Interviewer: The target is a CENP-V/GFA domain-containing protein from Actinomycetota: MSSPVSLPLTGGCGCGAVRFELDAPPQIAVYCHCTRCRRRSGTNAGASARVDPATFRLVAGEEHLRAWQAEGGLEKVFCGSCGSGVLARRGDDGAVMVVRMGAFDGDPGVRPSAHQYTNYAAVWQPIPDDGLPRYPERMPS

The starting antibody Fv, with heavy (HC) and light (LC) chains each numbered sequentially, is: VH: QITLKESGPTLVKPTQTLTLTCTVSGFSLSFLNVNWIRQPPGKALEWLGVIRTNGPPKYNAAFMSRLTITKDNSKNQVVLTMNNMDPVDTATYYCARGGLGIAGLVFLYWGQGTLVTVSS VL: DIQMTQSPSSLSASVGDRVTITCKASQDIDSDLAWYQQKPGKAPKLLIYDSNKRLTGVPDRFSGSGYGTDFTFTISSLQPEDIATYFCQQAEEYPLTFGQGTKLEIK

The two are predicted to dock like this:
Amino acid sequence: MSSPVSLPLTGGCGCGAVRFELDAPPQIAVYCHCTRCRRRSGTNAGASARVDPATFRLVAGEEHLRAWQAEGGLEKVFCGSCGSGVLARRGDDGAVMVVRMGAFDGDPGVRPSAHQYTNYAAVWQPIPDDGLPRYPERMPS
Amino acid sequence: QITLKESGPTLVKPTQTLTLTCTVSGFSLSFLNVNWIRQPPGKALEWLGVIRTNGPPKYNAAFMSRLTITKDNSKNQVVLTMNNMDPVDTATYYCARGGLGIAGLVFLYWGQGTLVTVSS
Amino acid sequence: DIQMTQSPSSLSASVGDRVTITCKASQDIDSDLAWYQQKPGKAPKLLIYDSNKRLTGVPDRFSGSGYGTDFTFTISSLQPEDIATYFCQQAEEYPLTFGQGTKLEIK
């Protein structure tokens, strides 16, 4: 990352009904190649950013949001009107822990720093030679 | 437009069972938790319990022996049932929920409240 | 259960005055503290969450501060429409608990 980003960051779903703002850049981003992330995103990997929940604000479209929870995970939140994945939240208090990289309007000021769960990567799309670390399973903390 | 509205007002006799319905609009009960909170006249608010999107309801231990909260997602209704009502249970009863992206267990949206009077 | 002790229980002040209300938690709740305004016959209205974060649309004269067990709510310049009861709520753990309230009147 070479330039400061303009805050707040903005984003939303594909149909425009869901809108959000983020008052600080995301903390870290990764590519996840696990089967669950591939199926959720409809492509070879999910690209998601961890955020500080206190910096996130939903601006519009709460009535369009739906959630799904896989065993042992965060609730995956998407627009019920257009299907776009937007964020993942903690179930008890609704704290937004993750925002999907593709949901930002512009450059969020961070880049994915690794590929995780590469053992499950789609056979139809080789992981690019992009210089990022590759972890066969979950990326170490 | 997000709204919550409690049924009532209600007059019940001591020992009878109270049933209140919270009808919601503008959000899905499969997406956001709904809480019941009451306020006796001139006294502090008391949190009664929450019906969650994922997992069983949680209840305030002071009331849990006689309190049940249920919901019907298709009817947009949350129902509070409280057995063995006593005059000290006279209060305004509210249903309330939080907001997405608001940190903590706080209540951004409230119903208008409904007066429940318990007397013979 | 976490008890919330609020002071004063009532307060009389003039338009333009700085008003301060305090809230003390019986145990550490970090910054998980909210402030509400309640006018007679109305539902509470959330003003401040996470100790010091003002909800969108809430006037700048309302502010909060504190961490741990001691919290303060301030109205920097009291207005006539601010007549209400104000109370805190801990948002750290169930059961969620509230202060008993401070009734604010204009002289």

Designer: All structures and binding outcomes here are computed, not measured.

Interviewer: What does HC Leu105 to Asn do?

Designer: The leucine rests against target Asp93. Predicted affinity is essentially unchanged, so the starting design remains the incumbent. Asparagine touches the same aspartate, suggesting this contact needn't be hydrophobic.

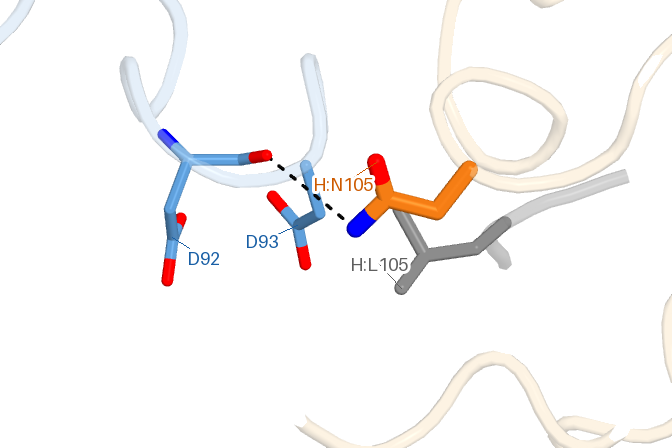
HC Leu105 to Asn beside target Asp92 and Asp93, with the old side chain gray, the new orange and target residues blue. Each close-up shows one of several predicted models, with close polar atoms joined by dashes; a bond that most other predictions lack is treated as absent in the text.

Interviewer: And HC Arg97 to Lys?

Designer: The arginine forms a salt bridge with target Glu62. Predicted affinity falls, and no reliable pose emerges. Lysine keeps the charge, so arginine's reach or hydrogen-bonding geometry probably matters.

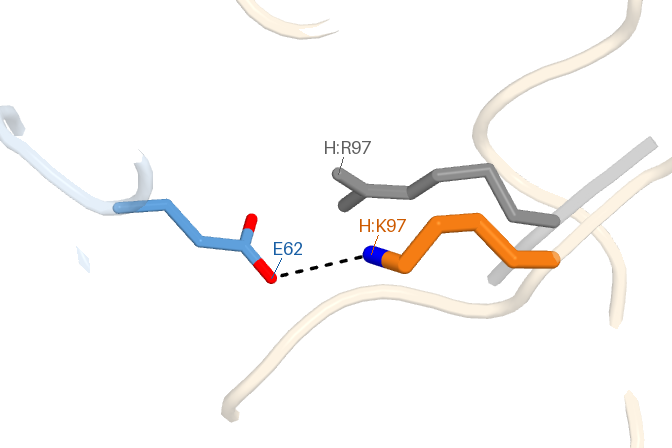
HC Arg97 to Lys, with target Glu62.

Interviewer: HC Arg52 to Pro?

Designer: This arginine pairs with target Asp92. The substitution is computed to be unfavorable, with uncertain placement. Proline cannot form the salt bridge and may distort the loop.

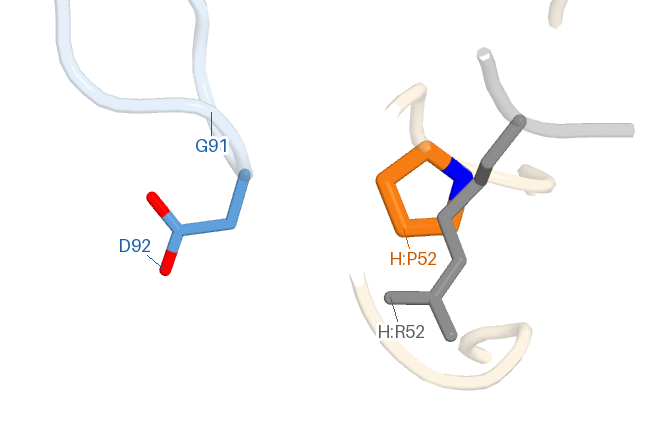
HC Arg52 to Pro, with target Gly91 and Asp92.

Interviewer: What about HC Phe31 to Ile?

Designer: The phenylalanine nestles among target Leu65, Arg66, Ala67, Val77 and Arg89, its backbone hydrogen-bonding to Arg89. The result is a predicted loss, without a dependable pose. Smaller, branched isoleucine probably fills this site less well.

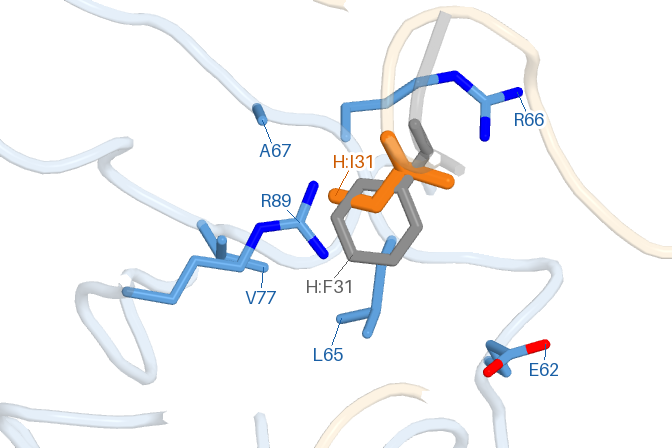
HC Phe31 to Ile, with target Leu65, Val77 and Arg89.

Interviewer: Suppose HC Gly26 to Arg, Phe31 to Glu and Ile102 to Arg come together?

Designer: HC Phe31 occupies that same site, while HC Gly26 grazes target Glu63 and HC Ile102 grazes target Asp93. Predicted affinity falls, and the binding geometry is unresolved. Putting glutamate in a partly hydrophobic site could be costly, but no substitution is isolated.

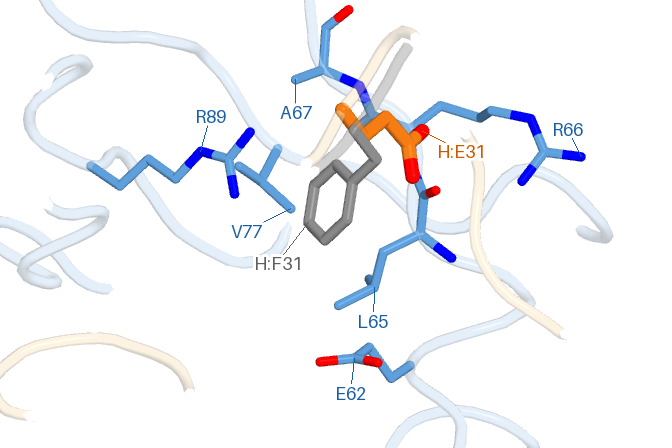
HC Phe31 to Glu, laid onto the earlier pose, with target Leu65, Val77 and Arg89.

Interviewer: HC Ala103 to Lys?

Designer: The alanine has no consistent target contact. This is a predicted gain, and the variant becomes the incumbent. Lysine finds no steady partner either, so its contacts don't explain the result. Elsewhere, HC Ser28 meets target Arg66, HC Ser30 makes a backbone-to-backbone hydrogen bond with target Ala67, and HC Phe31 trades target Ala67 for Glu62. The effect may be indirect.

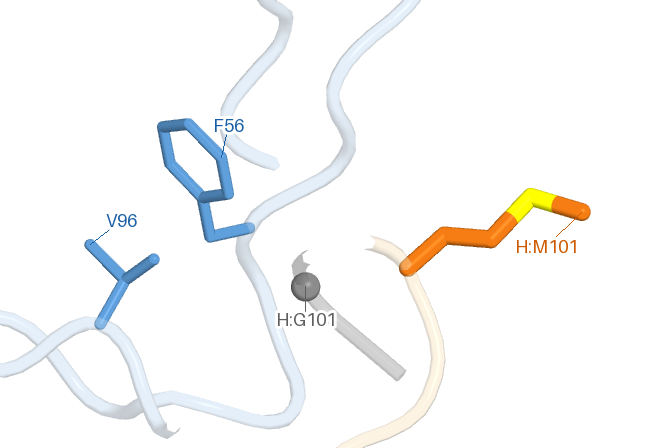
HC Gly101 to Met, with target Phe56 and Val96.

Interviewer: Going back one variant, to just before that lysine, what does HC Gly101 to Met do in the starting design?

Designer: The glycine lightly brushes target Pro53, Phe56, Gly94 and Val96. Methionine is computed to be unfavorable and is not kept. No pose is trustworthy, but a long side chain may crowd this spot or restrict the loop. The design carried forward has only HC Ala103 to Lys.

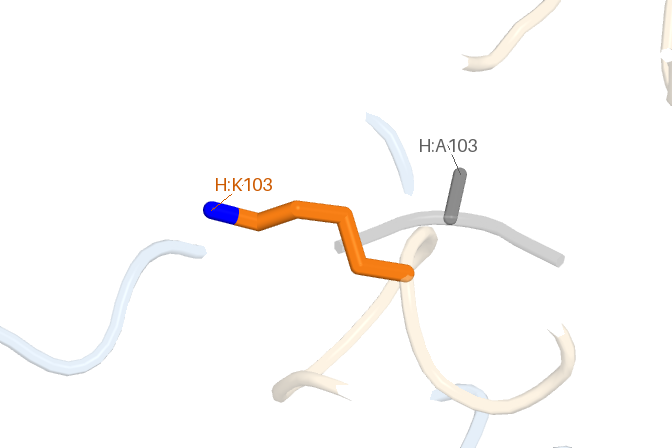
HC Ala103 to Lys, with the old binder laid onto the new pose.

Interviewer: What about HC Thr53 to Ala, Arg97 to Glu and Gly104 to Arg?

Designer: The threonine hydrogen-bonds to target Glu75, the arginine pairs with target Glu62, and the glycine skims target Asp93. The predicted loss is large, with no reliable pose. Repulsion between the new glutamate and target Glu62 is plausible, though any of the substitutions could contribute.

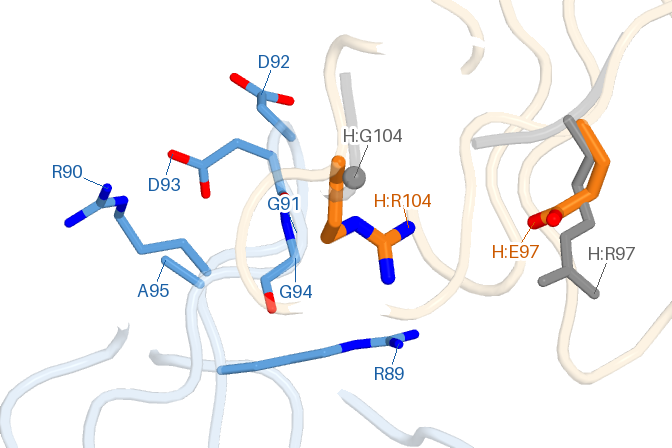
HC Gly104 to Arg and Arg97 to Glu, laid onto the earlier pose, with target Arg89 through Ala95.

Interviewer: HC Thr53 to Arg?

Designer: This replaces the threonine bonded to target Glu75. Predicted affinity falls, and placement is uncertain. Arginine could complement that glutamate, but perhaps this incumbent cannot position it well.

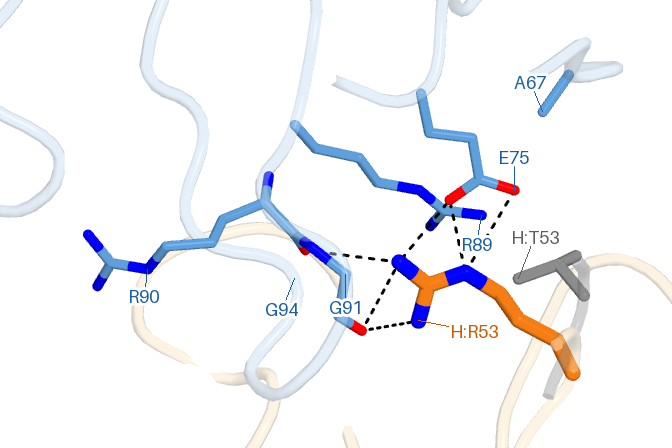
HC Thr53 to Arg, with target Glu75, Arg89 and Arg90.

Interviewer: And LC Asn52 to Ser?

Designer: The asparagine makes no lasting target contact. Predicted affinity holds about level, and the incumbent stays. Serine also lacks a partner, which probably explains the indifference.

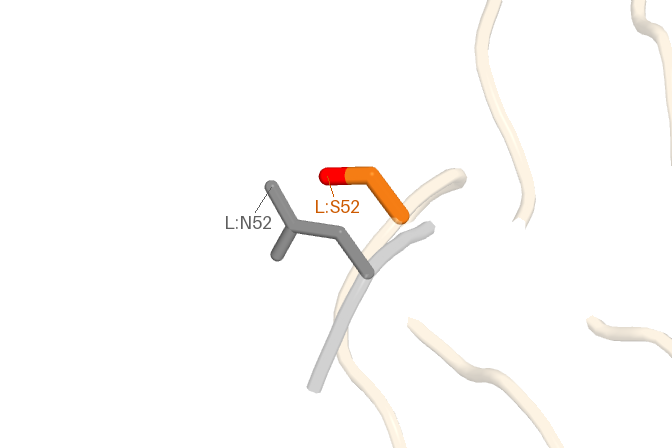
LC Asn52 to Ser, with no target residue near enough to draw.

Interviewer: What happens with HC Thr53 to Arg, HC Leu100 to Phe and LC Asp32 to Tyr together?

Designer: The threonine bonds to target Glu75, the leucine lies against target Leu58 and Glu62, and the aspartate has no stable contact. Predicted affinity rises sharply, and all three enter the incumbent.

The pose shifts. HC Arg53 forms a salt bridge with target Glu75 and hydrogen-bonds to the backbone of target Arg90 and Gly91, despite lying against positively charged Arg89. HC Phe100 keeps leucine's partners and adds target Phe56, Leu65, Leu87 and Arg89. LC Tyr32 hydrogen-bonds to target Arg90. The HC Ser28 and Ser30 contacts disappear, while the HC Gly104 backbone bonds to target Asp93. Fuller hydrophobic packing and new polar bonds probably cooperate, but this variant cannot apportion credit.

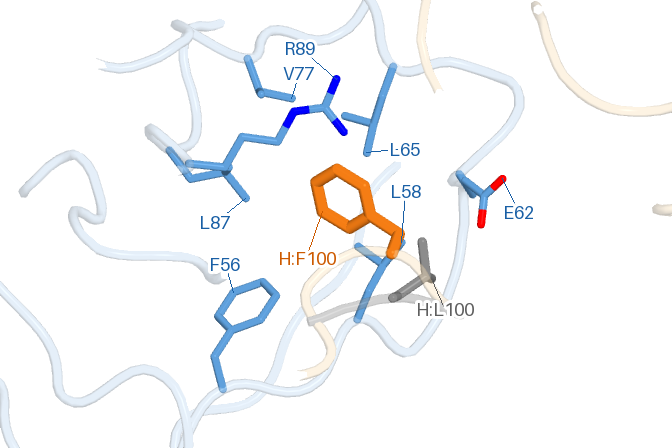
HC Leu100 to Phe, with target Phe56, Leu58, Leu65 and Leu87.

Interviewer: HC Ile102 to Phe?

Designer: The isoleucine only grazes target Asp93. The substitution is computed to be favorable and joins the incumbent. Phenylalanine brushes target Asp93, Gly94 and Ala95, contacts too slight to explain the gain clearly.

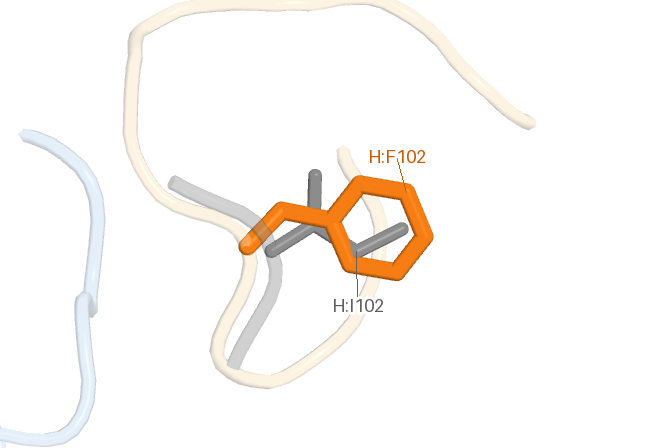
HC Ile102 to Phe, with no target residue near enough to draw.

Interviewer: How about HC Phe31 to Trp, Gly104 to Ile and Leu105 to Phe?

Designer: The phenylalanine sits by target Leu65 and Val77, the glycine's backbone bonds to target Asp93, and the leucine leans on target Asp92 and Asp93. Predicted affinity falls steeply, leaving no dependable pose. Each residue grows, so crowding is plausible, though its source is unclear.

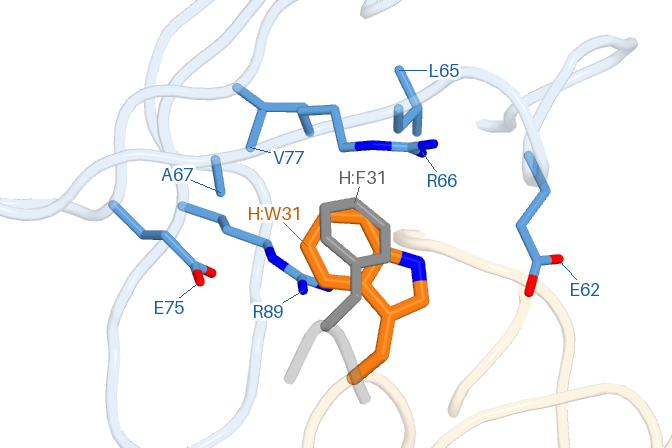
HC Phe31 to Trp, with target Leu65, Val77 and Arg89.

Interviewer: And HC Arg53 to Thr?

Designer: The arginine engages target Glu75, Arg89 and the backbone of Arg90 and Gly91. Reverting it brings a large predicted loss. Threonine hydrogen-bonds to target Glu75 but gives up the salt bridge and backbone bonds. Since arginine was unfavorable earlier, its value apparently depends on the substitutions acquired since, perhaps through the shifted pose.

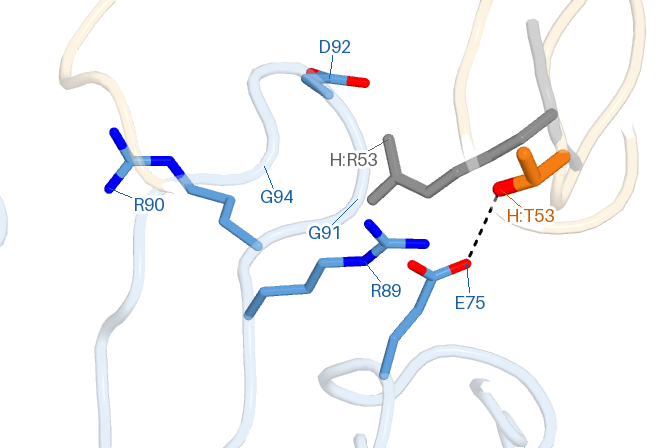
HC Arg53 to Thr, with target Glu75, Arg90 and Gly91.

Interviewer: What does HC Phe31 to Ile do in this incumbent?

Designer: The phenylalanine contacts target Leu65, Arg66, Ala67, Val77 and Arg89. Predicted affinity falls, so the incumbent stands. Isoleucine retains target Leu65, Arg66 and the backbone hydrogen bond, but loses the remaining packing, suggesting the ring's reach matters.

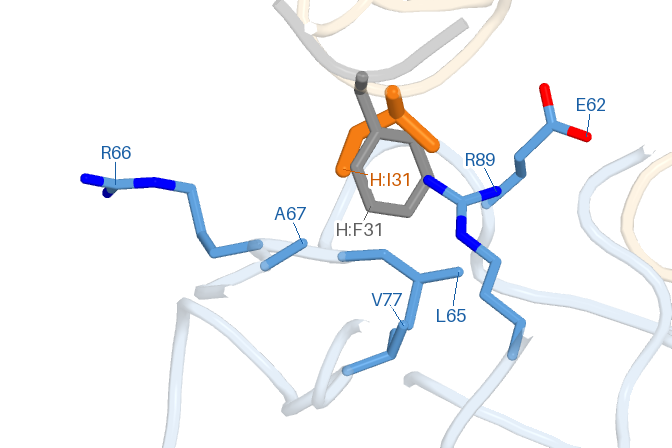
HC Phe31 to Ile, with target Leu65, Arg66, Ala67, Val77 and Arg89.

Interviewer: Which design is best overall?

Designer: The one combining HC Thr53 to Arg, Leu100 to Phe, Ile102 to Phe and Ala103 to Lys with LC Asp32 to Tyr. It shows a large predicted gain over the start and a confidently modelled interface, where HC Lys103 now touches target Pro53 and Ala54.

Its sequence is: VH: QITLKESGPTLVKPTQTLTLTCTVSGFSLSFLNVNWIRQPPGKALEWLGVIRRNGPPKYNAAFMSRLTITKDNSKNQVVLTMNNMDPVDTATYYCARGGFGFKGLVFLYWGQGTLVTVSS VL: DIQMTQSPSSLSASVGDRVTITCKASQDIDSYLAWYQQKPGKAPKLLIYDSNKRLTGVPDRFSGSGYGTDFTFTISSLQPEDIATYFCQQAEEYPLTFGQGTKLEIK

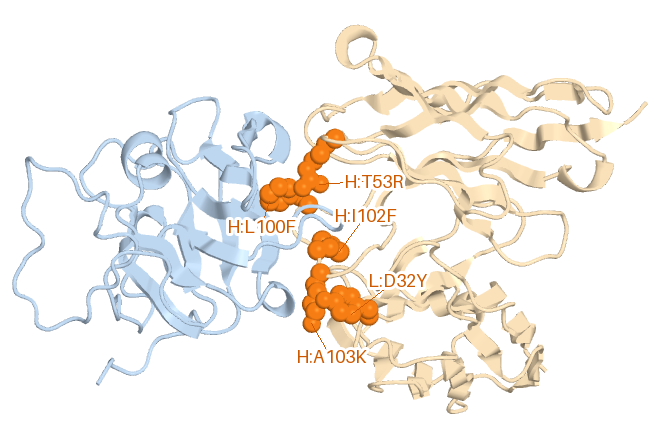
The final complex, with the target pale blue, the binder pale orange and substituted side chains as orange spheres.

Interviewer: What does this target want from a binder?

Designer: The predictions favor phenylalanine at HC 31, against target Leu65 and Val77, and arginines at HC 52 and 97, facing target Asp92 and Glu62. They favor HC Arg53 at target Glu75 in the company of HC Phe100, which covers the hydrophobic patch around target Leu58, and LC Tyr32, which bonds to target Arg90. HC Phe102 and Lys103 help for less evident reasons. They disfavor replacing those arginines, shrinking HC Phe31, putting methionine at HC 101, or enlarging HC 31, 104 and 105 together.